Q: The target is a STAS domain-containing protein from unclassified Bacteroidota, possibly a single domain of it.

Target sequence: MRDLKFKIQPPKKGDKIARLYLAGDLSVNNLADMVIKFREAEKDYDNIEINLGEVAAFDLATIQLLISMKKTCLRHKKKVNFNIDISKDLTKLMNITGFSNIIKSL

Starting minibinder: MINIEEFFKKNIEEYKKLDIKKFRKKVNSAILSGNGPEDLEENEEDLREVLKESGISVPESFTYKQIARLIELILKYN

The predicted pose of the binder on its target:
């Protein structure tokens, strides 16, 4: 099973943004762990940047989680921004399945 | 445990009959209507409803992972 790699950079003195970095298998295989990390970040911070990079897997479950995280932050009057860096192959898959517009709406 | 790729292949002729544009819109609507990160049961139920509304029967034993994978296969190969 591919690992989820997770790193958090707490807010710096110059800005108030907590920065989460997720890499590796960002799919339903690691959904429970990603939920825990997202919950902890939403609990602890008011302004969150979520960066997906070096992504080996990306699927419907993770897209649904990202949308849910955005909605939760909005409901709790918190800011969240997403930077999603996926390969050309994963981008083509998102286009074929029809998920591209959802991803753009994040 | 049921192999999702084999289940998809056994039923592929039924999936070819789908109005794929309508199916895609229903899936996207379900993803966008999802609630917070901990509401995995509601997310699963929403996807099951999309399948049911599209005339697709799946075993009650299917997990969220199997349902999500089936939907992805239908979208990928139609």
């Amino acid at each position: 099973m591919r690992d989820l790699k997770f790193k958090i950079q707490p807010p710096k003195k110059g800005d108030k943004i907590a920065r989460l970095y997720l890499a590796g298998d960002l799919s339903v295989n690691n959904l429970a762990d990603m939920v825990i990390k997202f919950r902890e970040a939403e609990k602890d911070y008011d302004n969150i940047e979520i960066n997906l990079g070096e992504v080996a897997a990306f699927d419907l479950a993770t897209i649904q989680l990202l949308i849910s995280m955005k909605k939760t932050c909005l409901r709790h009057k918190k800011k969240v921004n997403f930077n999603i860096d996926i390969s050309k192959d994963l981008t083509k898959l998102m286009n074929i399945t029809g998920f591209s517009n959802i991803i753009k709406s994040l | 445990m049921i192999n999702i790729e084999e289940f998809f292949k056994k039923n592929i002729e039924e999936y070819k009959k789908l109005d794929i544009k309508k199916f895609r819109k229903k899936v996207n609507s379900a993803i966008l209507s999802g609630n917070g990160p901990e509401d995995l049961e509601e997310n699963e139920e929403d996807l099951r409803e999309v399948l049911k509304e599209s005339g697709i029967s799946v075993p009650e034993s299917f997990t969220y992972k199997q349902i999500a994978r089936l939907i992805e296969l239908i979208l990928k190969y139609n």

A: All structures and binding effects here are computed, and none is measured.

Q: If we make L32F/E72W/K76R in the binder, do we lose affinity?

A: Yes, predicted affinity falls. F32 and R76 keep their predecessors' contacts. W72 covers more hydrophobic surface and removes a negative charge near target D59, but gives up a hydrogen bond to target L60's backbone. N28 also loses its bond to target G98. The lost bonds may outweigh the extra packing.

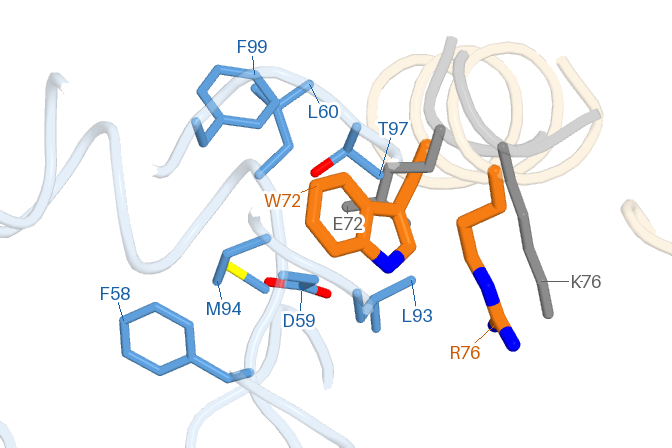
E72W and K76R near target D59, L60 and L93, with old side chains gray, new ones orange and target residues blue. Each close-up shows one of several predicted models, with close polar atoms joined by dashes; the text counts only contacts that most of the models share.

Q: Would I12K/N28Q help or hurt the interaction?

A: Neither, the predictions say. Position 12 has no steady target contact, and Q28, an amide one carbon longer than asparagine, still bonds to target G98's backbone and touches target I102. The starting design remains the running best.

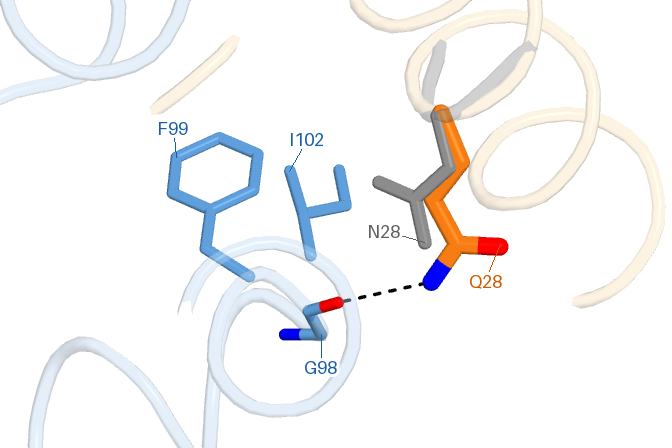
N28Q beside target G98, F99 and I102.

Q: Is L32K/N35D/E72K expected to keep, gain or lose binding?

A: Likely to lose a great deal. K32 leaves target I67, D35 drops the backbone bond to target S68, and K72 abandons target L60, as does I31. Lysine might seem a good partner for target D59, but no salt bridge appears.

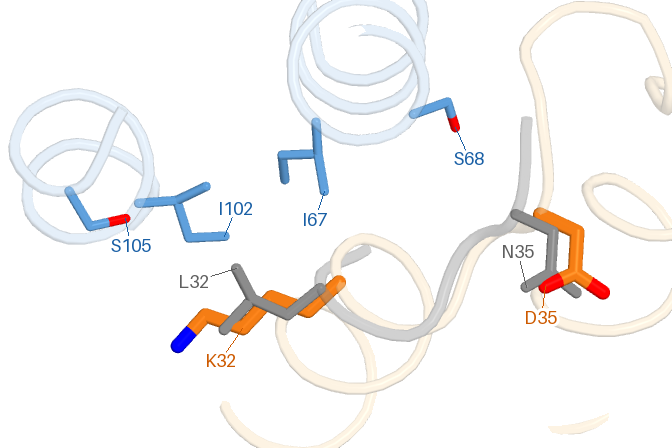
L32K and N35D near target I67, S68 and I102.

Q: In which direction does N28Q/N43R/V50A push binding?

A: Upward in the model, making this the running best. Q28 keeps its contacts, R43 lies against target Q64 as asparagine did, and position 50 stays off the interface. Elsewhere, V27 and L47 reach target F99 and L60. That hydrophobic contact may help, though no single edit can be credited.

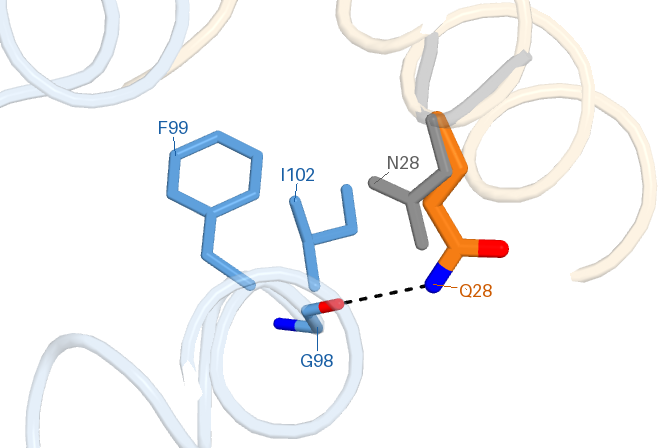
N28Q against target G98, F99 and I102.

Q: If we add N35G/P37I, do we lose affinity?

A: No, we gain it in the prediction, and both edits carry forward. Proline touched target M69 and T72. I37 also reaches target R39 and S68, and its backbone bonds to target R39 and T72, while G35 bonds to target S68. Replacing proline frees a backbone NH, and glycine may help the loop settle.

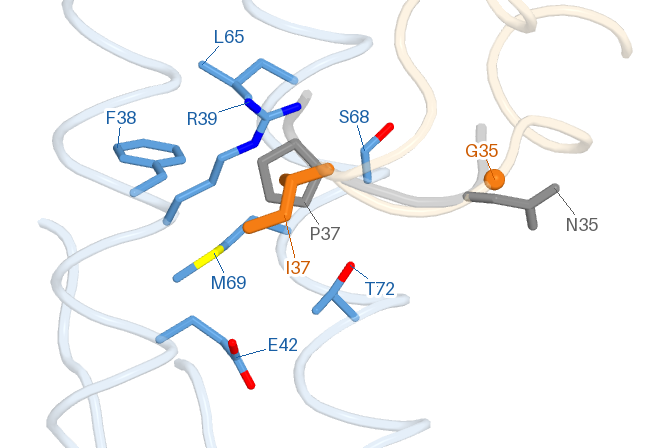
P37I and N35G near target R39, S68, M69 and T72.

Q: Would L47A/L75Q help or hurt?

A: Hurt, by the prediction. L47, in helix 3, rested on target L60 and Q64; alanine only grazes the latter. Polar Q75, in helix 4, keeps target T97 but loses F99. Both edits remove hydrophobic contact, a plausible cause.

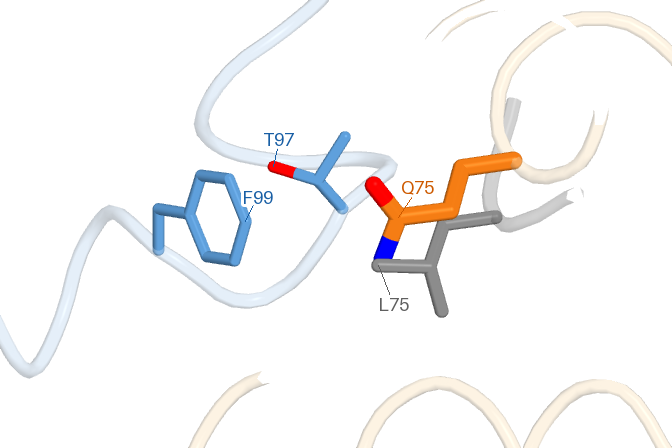
L75Q beside target T97 and F99.

Q: Should R24M/Q28P/R43K keep, gain or lose binding?

A: A large loss is expected. M24 only brushes target G98, which arginine lay against. P28 trades the G98 bond and target I102 for target F99, and proline may distort helix 2. K43 adds bonds to target Q64 and S68, so helix 2 is the likelier problem.

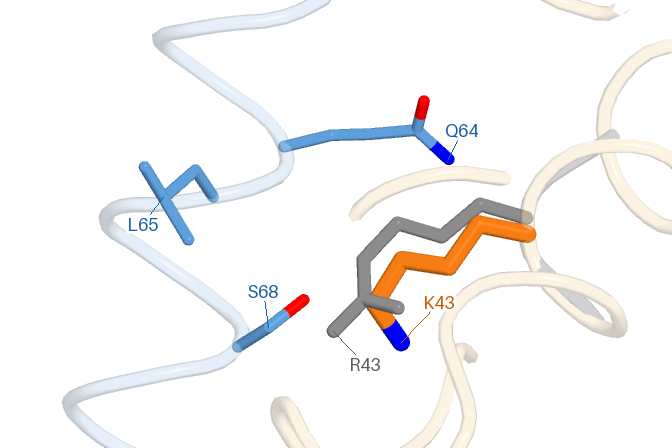
R43K near target Q64, L65 and S68.

Q: Which way does F8Y/K9Q/E38D/L40E push binding?

A: Upward, as computed, so this becomes the running best. Positions 8 and 9 have no steady target contact. Glutamate at 38 engaged target T72 and R75; the shorter D38 pairs with target R39 instead. E40 largely gives up leucine's contact with target V35, while I31 and L32 regain target I63 and I67. These trades don't clearly explain the gain.

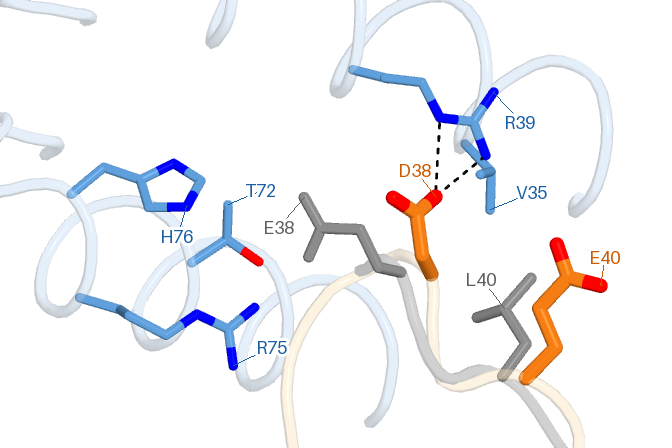
E38D and L40E near target V35, R39, T72 and R75.

Q: With A30G/D38N/R43K/I71V, do we lose affinity?

A: Yes, modelled affinity drops. G30 loses a faint contact and may loosen helix 2, where I31 leaves target I63 and F99. N38 reduces the salt bridge with target R39 to a hydrogen bond, and K43 lacks the bond arginine now makes to target S68. V71 still touches target L60.

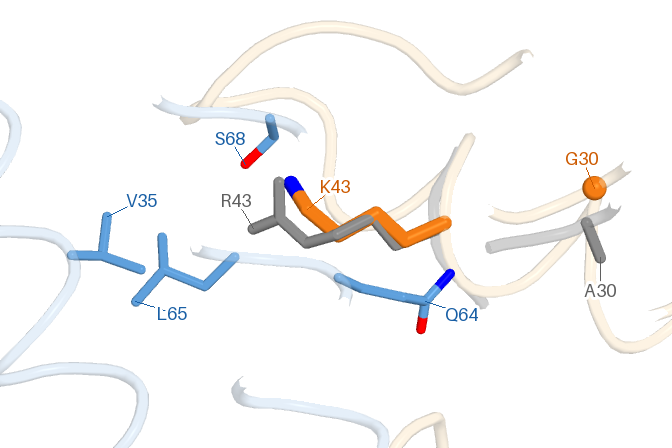
R43K and A30G near target Q64, L65 and S68.

Q: Would A30T/I37H/L47Y/Y64W help or hurt?

A: Hurt badly, the model suggests. T30 changes little, but the more polar H37 loses target F38, L65, S68 and M69. Y47 bonds to target Q64 but leaves L60. W64 reaches target L60, yet loses target V28, L31 and tyrosine's bond to Q64. The larger rings appear to fit poorly.

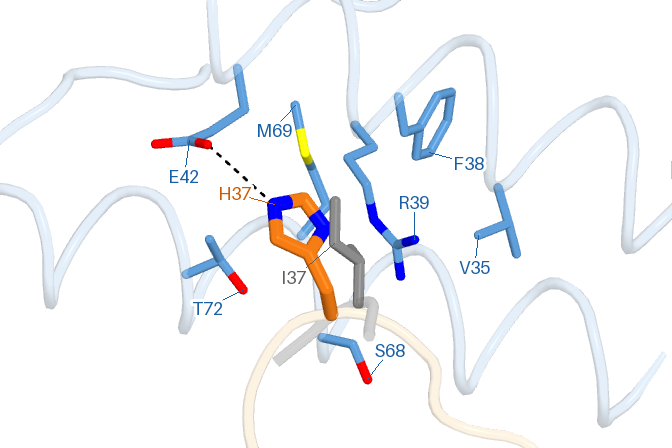
I37H near target F38, R39, M69 and T72.

Q: Is L32F/G35L/R43S/K65G likely to keep, gain or lose binding?

A: Likely to lose heavily, and the binder shifts position. F32 adds target I102, and L35 gains nothing. The short S43 loses the bonds to target Q64 and S68, while G65 loses the bond to target N29 and nearly all contact with V28. The shift makes blame hard to assign.

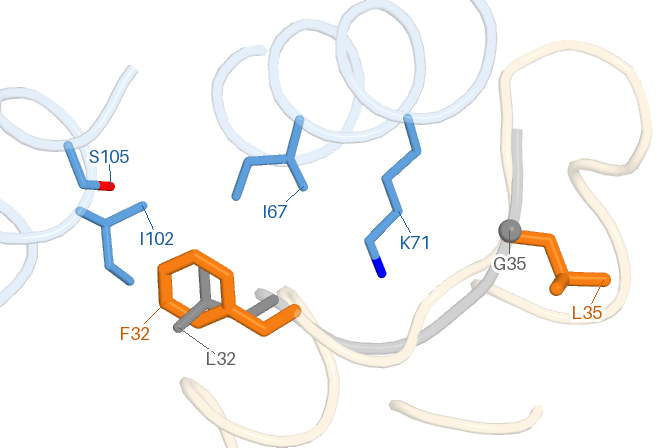
L32F and G35L near target I67, K71 and I102.

Q: Where does D38E/E40K/I71V push binding?

A: Nowhere; predicted binding stays put, as does the running best. E38 preserves the salt bridge with target R39, and V71 still meets target L60. Position 40 hardly touched the target, which may be why reversing its charge is tolerated.

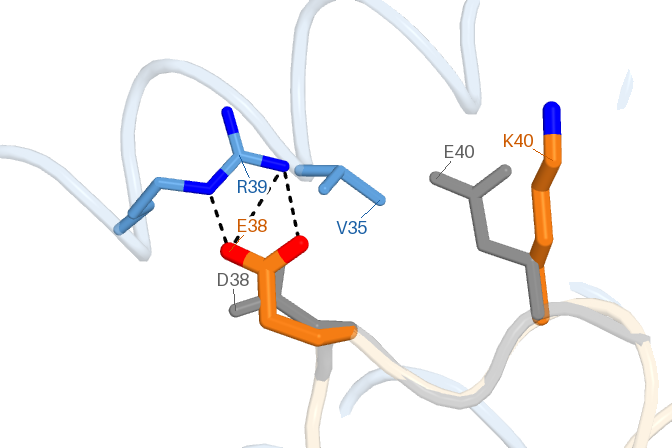
D38E and E40K beside target V35 and R39.

Q: If we make I37V/E40N, do we lose affinity?

A: No, computed affinity holds. V37 loses target L65, S68 and M69 but adds V35, and retains F38, R39 and the backbone bond to T72. N40 stays marginal. A smaller branched hydrophobe seems sufficient at 37.

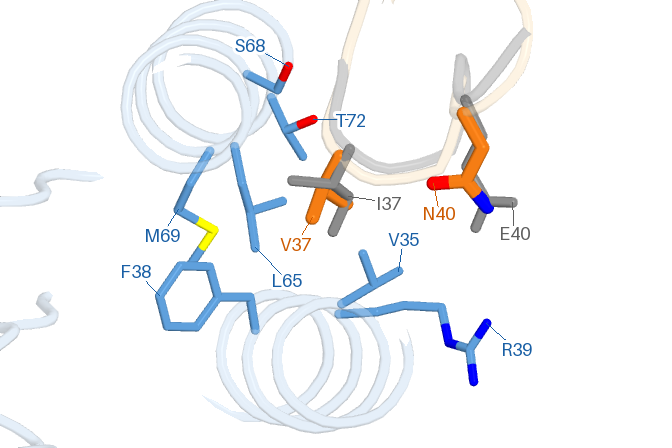
I37V and E40N near target V35, F38, R39 and T72.

Q: Would R24A/G34V/E40N help or hurt?

A: Hurt, in the prediction. A24 no longer reaches target G98. V34 adds contact with target Q64, I67 and S68, but neighbouring S33 loses its backbone bond to target K71, perhaps because valine strains the loop. N40 was tolerated last round, pointing to the other two edits.

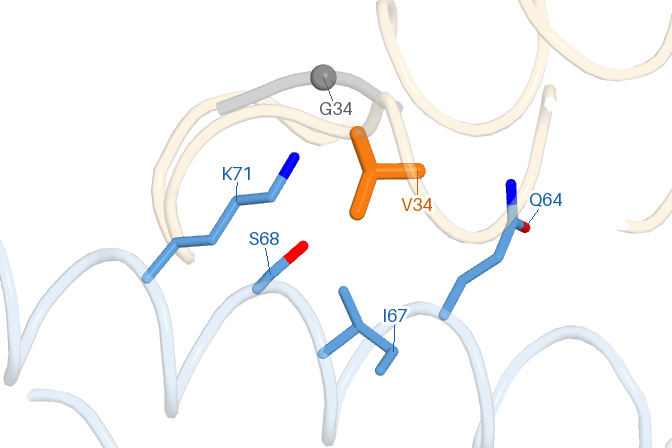
G34V against target Q64, I67, S68 and K71.

Q: Should G34D/L75W keep, gain or lose binding?

A: The expected loss is large, despite new hydrogen bonds from D34 to target S68 and from W75 to target T97's backbone. R24 leaves target G98, and I31 leaves target I63 and I102. Either larger side chain may be displacing helix 2.

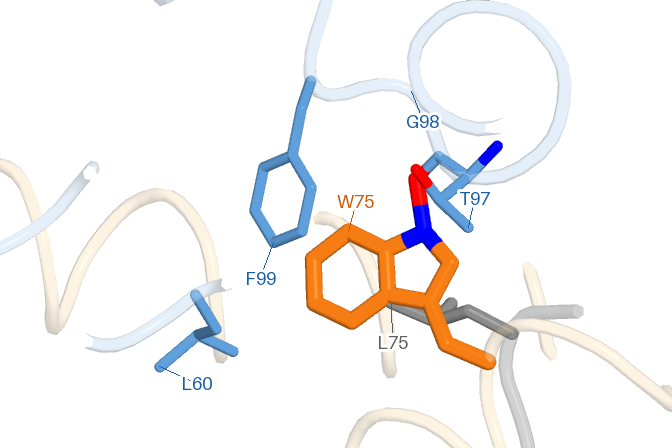
L75W near target T97, G98 and F99.

Q: In which direction does G35W/D38N/K65G push binding?

A: It stays level in the model, so nothing carries forward. W35 only skims the target, as glycine did. N38 hydrogen-bonds to target R39, and G65 again loses the bond to target N29. Neither that bond nor the salt bridge looks essential, although new contacts, such as V27 with target F99, may compensate.

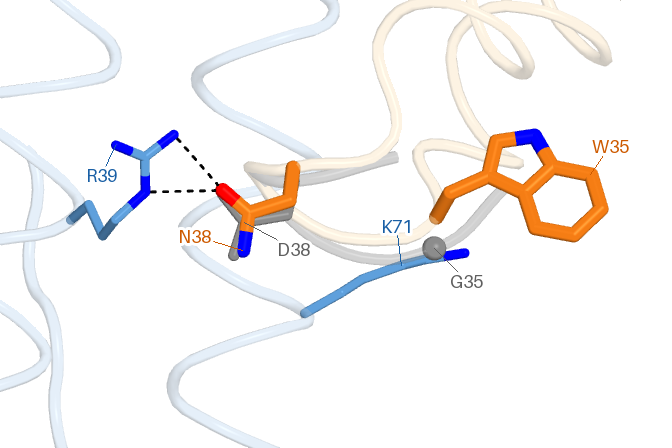
G35W and D38N near target R39 and K71.

Q: Does V27Y/Q28M/L47V cost us affinity?

A: Yes, predicted affinity falls sharply. Y27 settles against target L60 and F99, while I31 loses target L60, I63 and I102, possibly crowded out. M28 adds target F99 but has no amide for the G98 bond, and V47 falls short of target L60.

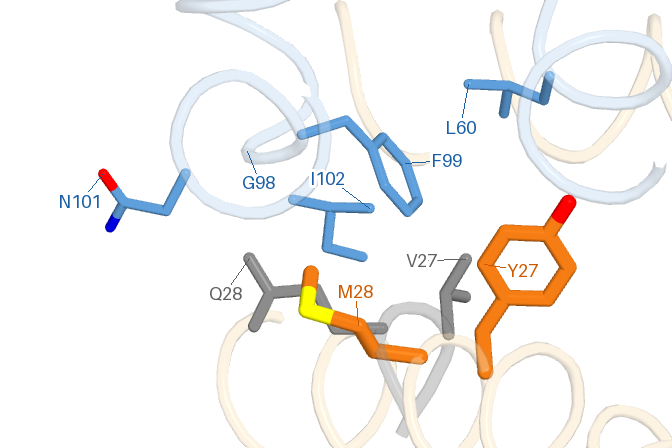
Q28M and V27Y near target L60, G98, F99 and I102.

Q: Which design comes out best?

A: The one from round 8, carrying F8Y/K9Q/N28Q/N35G/P37I/E38D/L40E/N43R/V50A. It is predicted to bind far better than the start, with a confidently modelled interface.

Final sequence: MINIEEFYQKNIEEYKKLDIKKFRKKVQSAILSGGGIDDEEEREEDLREALKESGISVPESFTYKQIARLIELILKYN

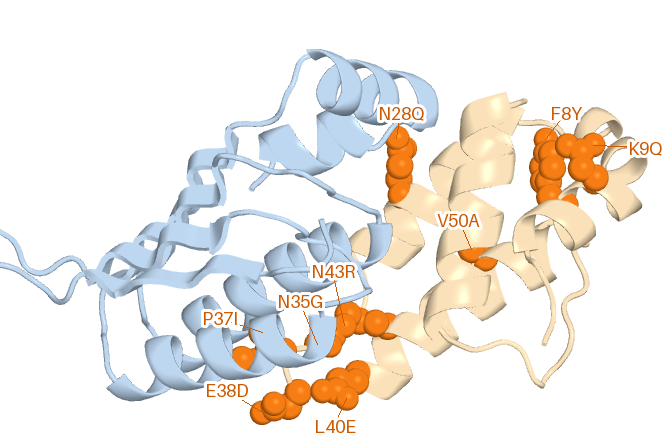
The final complex, with the target pale blue, the binder pale orange and side chains that differ from the start as orange spheres.

Q: What does this target want from a binder?

A: The predictions favor aliphatic side chains on its hydrophobic surface: I31 against target L60, I63, F99 and I102, L32 against target I67, L47 against target L60, and L75 against target F99. I31 was never edited, but often loses contacts in weaker designs. Position 37 suits isoleucine or valine.

Around these, they favor an amide at 28 and arginine at 24 facing target G98, arginine at 43 and tyrosine at 64 on target Q64, and E72 bonding to target L60's backbone. The loop holds target K71 through its backbone, with glycine preferred at 34. Aspartate, glutamate or asparagine at 38 can meet target R39, while 35, 40 and 65 look more forgiving.

They disfavor proline in helix 2, shortening 47, lysine at 32 or 72, and large rings at 27, 37, 47 or 75, though all these came in combined edits. New contacts tend to bring no predicted gain when existing ones are displaced.